Replacements in a minibinder against a polymerase beta nucleotidyltransferase domain

The target was a polymerase beta nucleotidyltransferase domain-containing protein from unclassified Chloroflexota.

Target sequence: MTADRDWLRRFCYNLCMELSEEQRQKLRELGEKFDLELVLLYGSRIKGTSHEGSDVDIAVFTKKPIDFRTFLSLYSALSEVLAPLEGELDLVDLRGKDPLFLYQIFANSWLLYGDPTAYNEFRAFAFRNYFDSRDIFRLEKILVHRYQEYLNKTYAR

Starting minibinder: GPTKKDYKLYAYRLLRKALSKIREARENGEDPLEAVREYRAQQSEEARRLFLSLMDFVIRRNPSFFDRDPSREEILDEIEQFFDKYPEFSQ

The predicted pose of the binder on its target:
Amino acid sequence: MTADRDWLRRFCYNLCMELSEEQRQKLRELGEKFDLELVLLYGSRIKGTSHEGSDVDIAVFTKKPIDFRTFLSLYSALSEVLAPLEGELDLVDLRGKDPLFLYQIFANSWLLYGDPTAYNEFRAFAFRNYFDSRDIFRLEKILVHRYQEYLNKTYAR
Amino acid sequence: GPTKKDYKLYAYRLLRKALSKIREARENGEDPLEAVREYRAQQSEEARRLFLSLMDFVIRRNPSFFDRDPSREEILDEIEQFFDKYPEFSQ
């Protein structure tokens, strides 16, 4: 009970303390320039397992599909904005990702840019989609594992 | 559009991530190849091609690269050599 309250307080304070106002303004400008729906922080910095040199794990949800060249431009721009966090940026585009990946991201993430209502709607969708697809996802994981084993035995690298 | 520097920055990130995934998997008693494959699967088709080509290039030049803790200079050197040999990946 006391631990539950401490967790909530730590979570709220961490969300507020990660970005300066200057960084937030620059991030908003990037969100508009690249037509982003959401920018999320996830990974070790959310879980409290980060160390010196830990990655800055960023997920974006783009309003429209982007090509690789645009993704690289976004990566470079975000790296510049987030440089004060002192870690190497890892960027993923959430469009087209599988249900387990989306569930994991939305379960443990902080919203850095985007409409909070949209964020909560996407999060609710990610949870429903994952739970509705668990049997199919489990089967898919098994089939991918079997295929990878075939490749490893056939083409050993 | 993206510059050659942007491609090199991203390639550096990919090698650092592969090294991290392999180290992490070994520490946890997990399969390093599976960890790298899972990360690679979350990339776009073009990013996967760059990643696979880069890893293949590095492994052929230095078979133990992913079995040790290469320096930043070593990683940057591999990236420079890669784009020198395969400039089409920076287009």

All structures were modelled, and their effects on binding were predicted rather than measured.

The first design carried Q42R in the binder's second helix, where Gln42 had touched target Phe101 and hydrogen-bonded through its backbone to target Lys97. It ranked better than the start and became the incumbent. Arg42 made the same contacts, so they do not explain the gain.

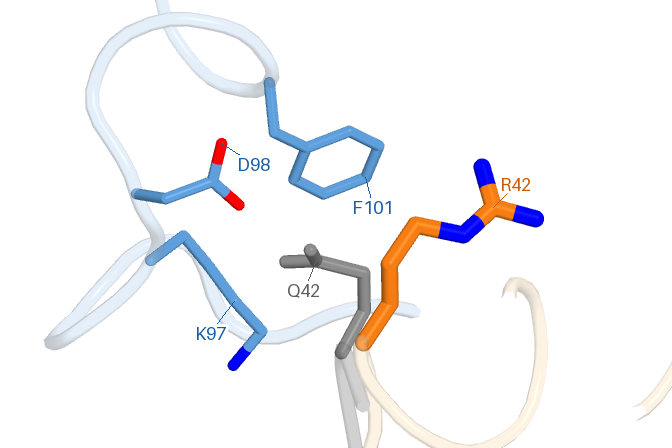
Q42R near target Lys97, Asp98 and Phe101, with the old side chain gray, the new one orange and the target's residues blue. Dashes in these pictures mark polar contacts in a single prediction; the discussion ignores those that don't recur across predictions.

Y7D and K17R came together in the first helix. Binder Tyr7 had rested against target Leu72, and Lys17 had formed salt bridges with target Asp55 and Asp90. This design ranked far worse, and could not be placed on the target with confidence. Aspartate is a poor partner for leucine, and arginine's broad tip may not fit where lysine's did, but neither replacement could be blamed separately.

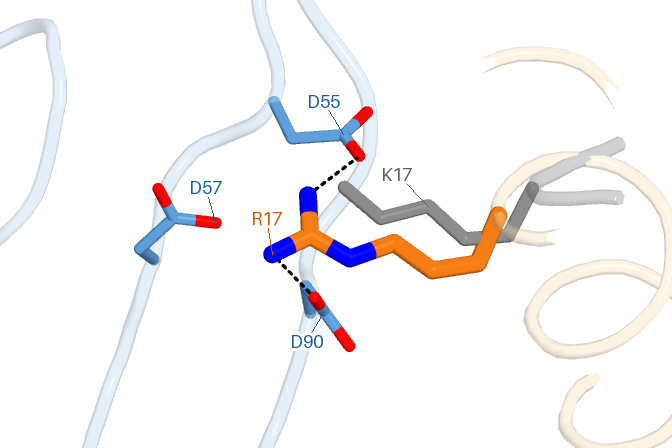
K17R with target Asp55, Asp57 and Asp90.

L9F enlarged a first-helix leucine that lay against target Tyr75 and Ser76. The calculation disfavored it. Phe9 touched target Tyr75 and Ser79, while binder Arg13 lost its links to target Asp55 and Leu89. The rigid ring probably nudged the helix out of position.

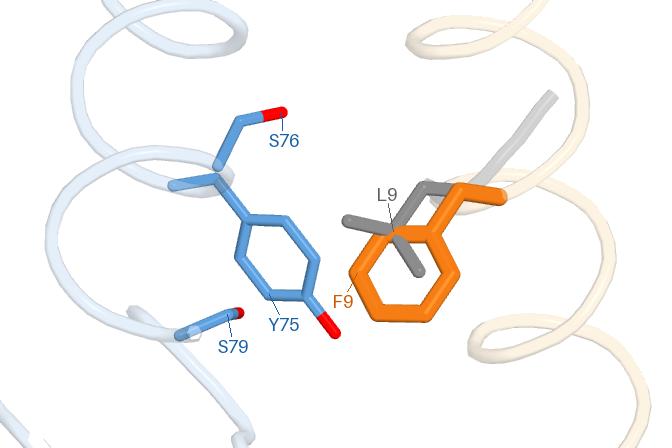
L9F with target Tyr75, Ser76 and Ser79.

K17D reversed the charge of the binder lysine that bridged target Asp55 and Asp90. The result was expected to be a much weaker binder, and its modelled position was unreliable. A carboxylate facing these aspartates would presumably turn attraction into repulsion.

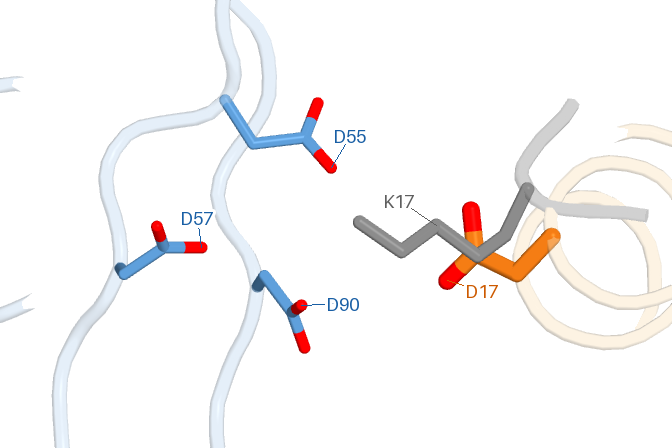
K17D with target Asp55, Asp57 and Asp90.

D6S and R42Y changed the first and second helices. Binder Asp6 had hydrogen-bonded to target Ser76, and Arg42 had contacted target Lys97 and Phe101. The pair ranked far below the incumbent. Ser6 kept its bond, whereas Tyr42 touched both target residues without the backbone bond to Lys97. Binder Tyr39 also left target Asp90, and binder Arg16 lost its salt bridge to target Glu88. The ring may have disturbed the second helix, though its effect was not isolated.

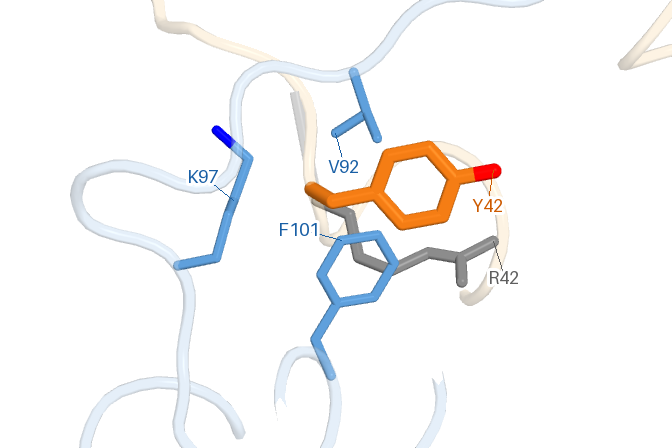
R42Y with target Val92, Lys97 and Phe101, the old binder laid onto the new pose.

The next design combined R13M and E38R. Binder Arg13, in the first helix, had bridged target Asp55 and Glu88, bonded to the Leu89 backbone and touched Tyr75 and Asp90; Glu38, in the second, had no lasting contact. The calculation favored this design, and both replacements were carried forward. Met13 gave up the polar bonds but stayed against target Tyr75, Glu88 and Asp90, and binder Lys17 settled against Asp90. Arg38 also lacked a lasting contact. Methionine may be cheaper to bury than arginine, or the added positive charge at 38 may suit the acidic target surface from a distance.

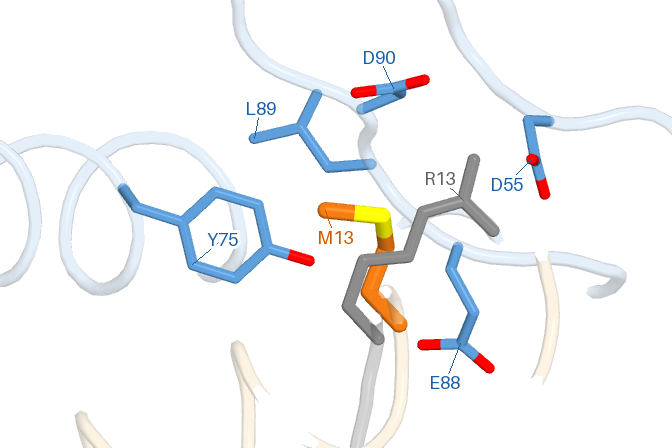
R13M with target Asp55, Tyr75, Glu88, Leu89 and Asp90.

K17E was paired with Q91F. Binder Lys17 now bridged target Asp55, Asp57 and Asp90, while the backbone of the terminal Gln91 bonded to target Arg69. A much weaker binder was predicted. Glu17 put a negative charge beside those aspartates, and Phe91 only grazed Arg69. Repulsion was the likelier cause, given the result for K17D alone.

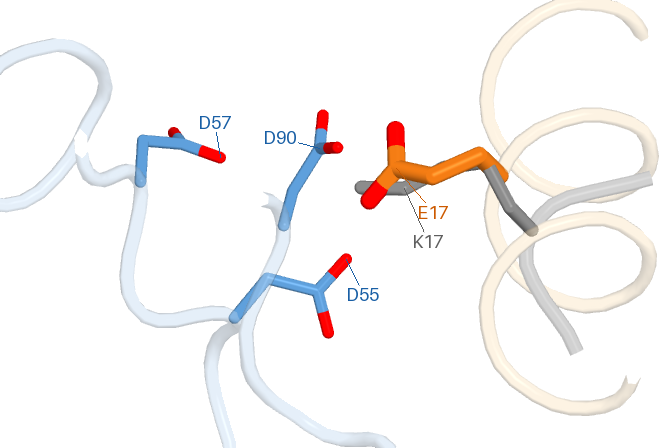
K17E with target Asp55, Asp57 and Asp90.

A47F and Q91M replaced a third-helix alanine lying against target Phe68 and the terminal glutamine bonded to target Arg69. The calculation strongly disfavored them. Met91 kept the backbone bond, but Phe47 hardly reached Phe68, and binder Tyr39 lost target Asp90. There may be too little room for a ring at 47, although that replacement was not tried alone.

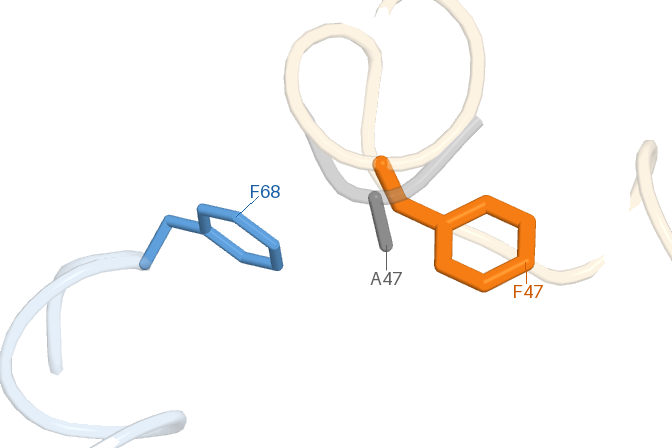
A47F with target Phe68.

D6Y and L9H put rings into the first helix, where binder Asp6 had bonded to target Ser76 and Leu9 had touched target Tyr75 and Ser76. This design ranked far worse. Tyr6 spread over target Leu72, Ser73 and Ser76 without the hydrogen bond, His9 touched only Tyr75, and binder Pro2 came away from target Arg69 and Leu72. The added bulk may have lifted the binder's N-terminal end.

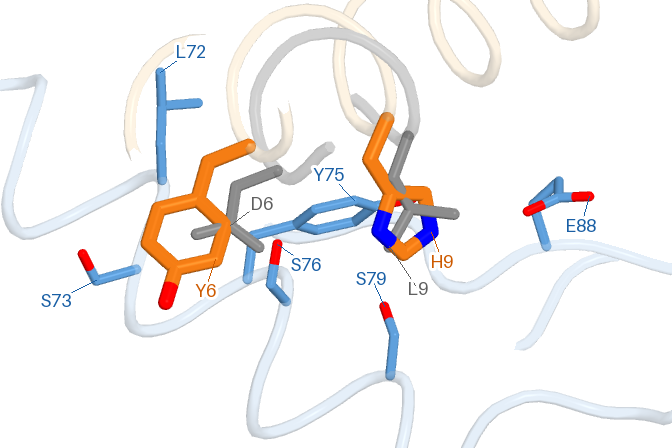
D6Y and L9H with target Leu72, Ser73, Tyr75, Ser76, Ser79 and Glu88.

D6Q alone replaced the binder aspartate that bonded to target Ser76. It ranked about level with the incumbent and was not kept. Gln6 still touched Ser76 but made no hydrogen bond, suggesting that neither the bond nor the charge was essential.

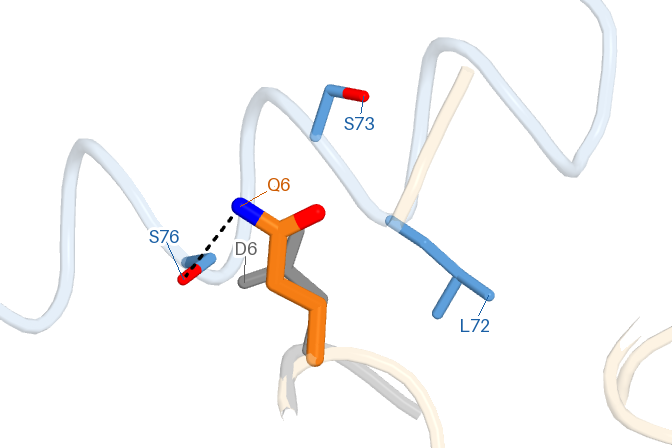
D6Q with target Leu72, Ser73 and Ser76.

L9Q and M13L changed first-helix residues that both touched target Tyr75, with Leu9 also reaching Ser76 and Met13 reaching Glu88 and Asp90. Predicted binding was essentially unchanged, and the incumbent stayed. Gln9 kept Tyr75, and Leu13 lay against target Tyr75, Leu89 and Asp90. Unless opposing effects cancelled, position 9 tolerated a flexible polar side chain and position 13 another aliphatic one.

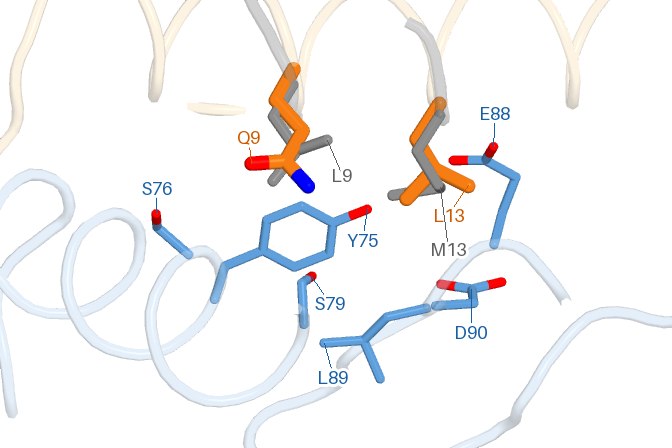
M13L and L9Q with target Tyr75, Ser76, Ser79, Glu88, Leu89 and Asp90.

K17H and E46D altered the binder lysine among target Asp55, Asp57 and Asp90 and a third-helix glutamate resting on target Phe68. The design was expected to bind more weakly. His17 offered hydrogen bonds to Asp55 and Asp90 in place of salt bridges, and Asp46 still touched Phe68. A largely neutral histidine probably compensated the acidic cluster less well, though the shorter side chain at 46 may have contributed.

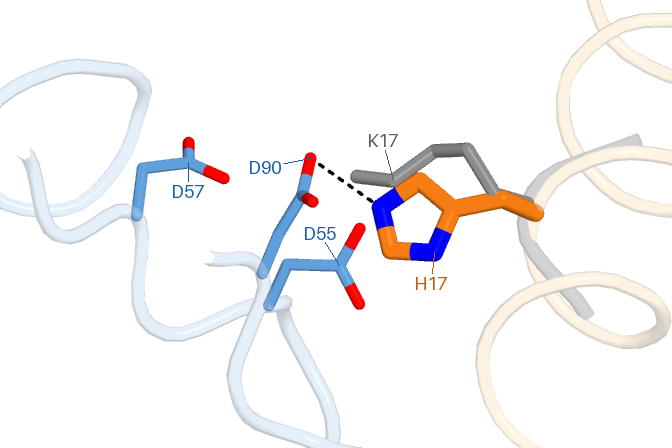
K17H with target Asp55, Asp57 and Asp90.

Y12F and Q43K came next. Binder Tyr12, in the first helix, had touched target Glu88, and Gln43, in the loop after the second helix, had only brushed target Leu91. This design ranked better and became the incumbent with both replacements. Phe12 lay against target Glu86 and Gly87, while Lys43 formed a salt bridge with target Asp90 and a hydrogen bond to the Leu91 backbone. Binder Arg16 switched its salt bridge from target Glu88 to Asp55. Another positive charge at the aspartates and a better fit against the target loop were both plausible explanations.

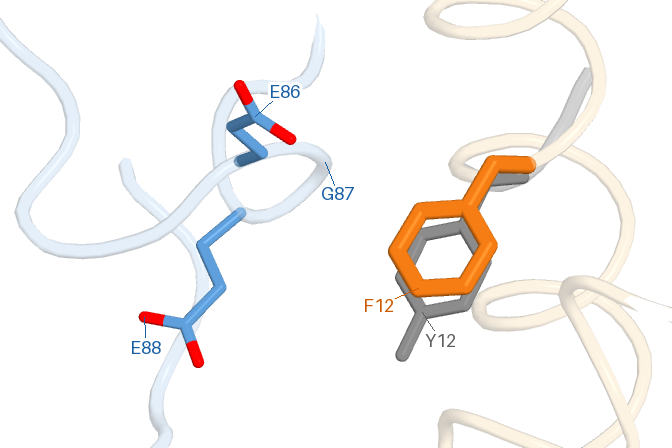
Y12F with target Glu86, Gly87 and Glu88.

Y39I and E46A replaced a second-helix tyrosine hydrogen-bonded to target Asp90 and the glutamate against target Phe68. They were heavily disfavored by the calculation. Ile39 made no lasting contact, Ala46 still touched Phe68, and binder Leu9 and Phe12 lost the target's Glu86–Gly87 loop. Isoleucine lacks tyrosine's reach and hydroxyl, which probably mattered, but its share of the loss was unresolved.

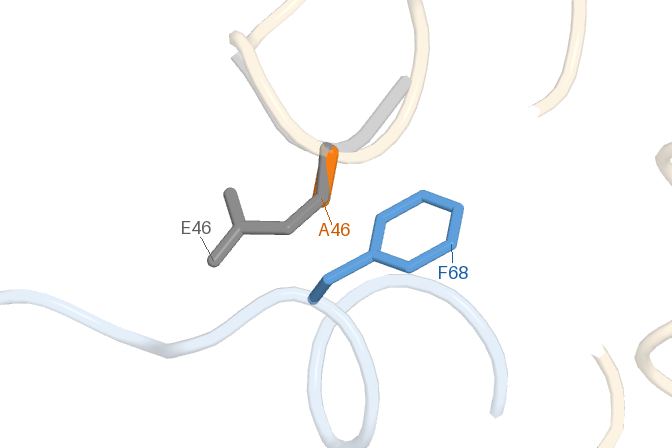
E46A with target Phe68.

P2D was combined with Y10W. Binder Pro2, in the N-terminal loop, had touched target Arg69 and Leu72, and Tyr10, in the first helix, had sat among target Phe68, Phe71, Leu72 and Tyr75. The pair ranked much worse. Asp2 had no persistent partner, while Trp10 kept tyrosine's neighbors, and binder Asp6 shifted from target Ser76 toward Leu72. Losing the proline contact, crowding the hydrophobic patch, or both could have been responsible.

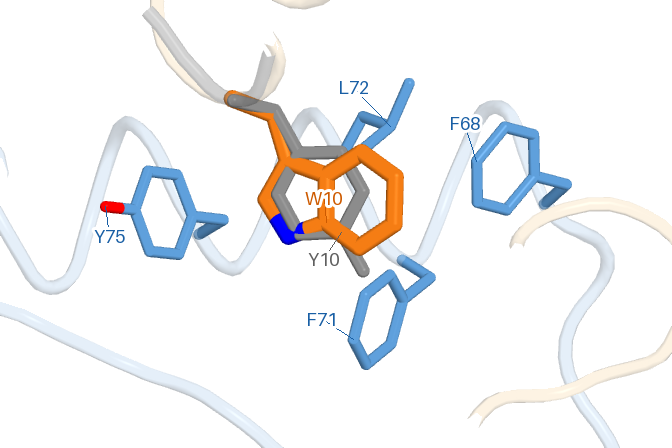
Y10W with target Phe68, Phe71, Leu72 and Tyr75.

P2K and K43N replaced the same binder proline, against target Arg69 and Leu72, and the lysine linked to target Asp90 and Leu91. A weaker binder was expected. Neither new side chain held a contact with the target. Lysine may lack proline's compact nonpolar fit, and asparagine is short and uncharged, so either could have contributed.

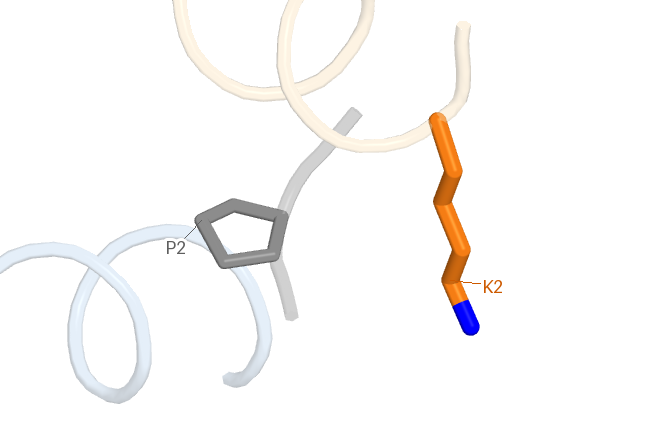
P2K, with the old binder laid onto the new pose and no target residue close enough to draw.

L9F was tried with R16K, both in the first helix. Binder Leu9 had touched target Tyr75, Ser76 and Glu86, while Arg16 had bridged target Asp55 and bonded to the Gly87 backbone. The design ranked far worse. Phe9 again reached Tyr75 and Ser79, Lys16 turned to target Glu88, and binder Phe12 and Met13 lost contacts with the Glu86–Gly87 loop. L9F had been disfavored alone and probably contributed here, leaving the cost of R16K uncertain.

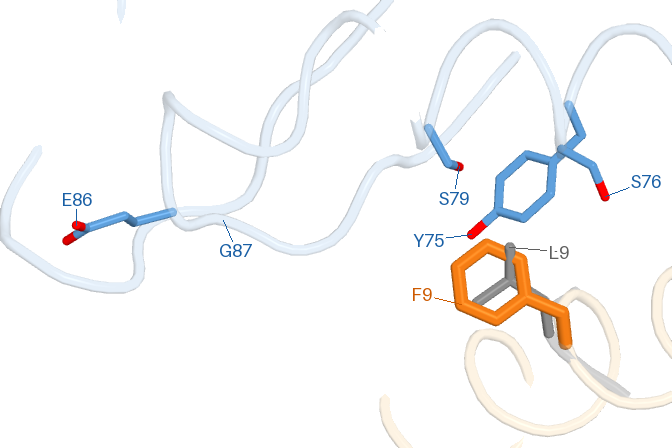
L9F with target Tyr75, Ser76, Ser79, Glu86 and Gly87.

The best design overall was the incumbent carrying Y12F, R13M, E38R, Q42R and Q43K. It ranked far better than the start, and its interface was predicted with confidence.

Final sequence: GPTKKDYKLYAFMLLRKALSKIREARENGEDPLEAVRRYRARKSEEARRLFLSLMDFVIRRNPSFFDRDPSREEILDEIEQFFDKYPEFSQ

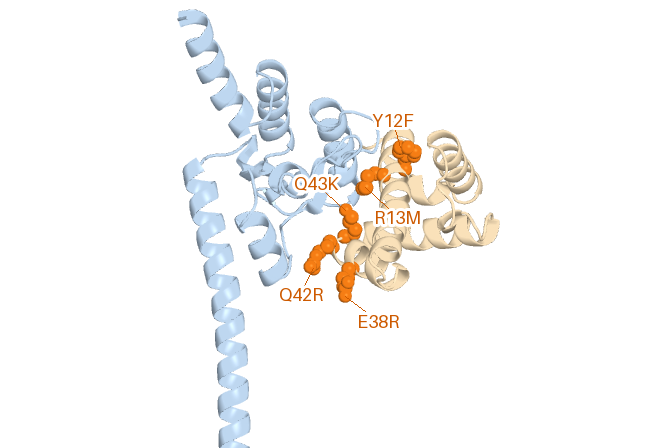
The whole final complex, with the target pale blue, the binder pale orange and the side chains that differ from the start as orange spheres.

The predictions favored a binder that met the target's acidic cluster, Asp55, Asp57 and Asp90, with positive charge and hydrogen-bond donors. Binder Lys17 had the clearest support: every design replacing it ranked worse, and acidic residues there were strongly disfavored. Binder Arg16, Tyr39 and Lys43 served the same cluster, although they were only changed in pairs. Beside target Phe101, arginine at binder position 42 was favored over glutamine.

On the hydrophobic surface of target Phe68, Phe71, Leu72 and Tyr75, the favored arrangement was binder Tyr10 at the center, surrounded by Pro2, Tyr7, Leu9, Glu46 and Ala47. Methionine or leucine suited binder position 13, and Phe12 covered the target's Glu86–Gly87 loop, while position 6 accepted aspartate or glutamine. The predictions argued against added bulk on this surface, most directly phenylalanine at 9 and, from paired replacements only, new or larger rings at 6, 10 and 47. Designs that exchanged Pro2 for a charged residue were also disfavored.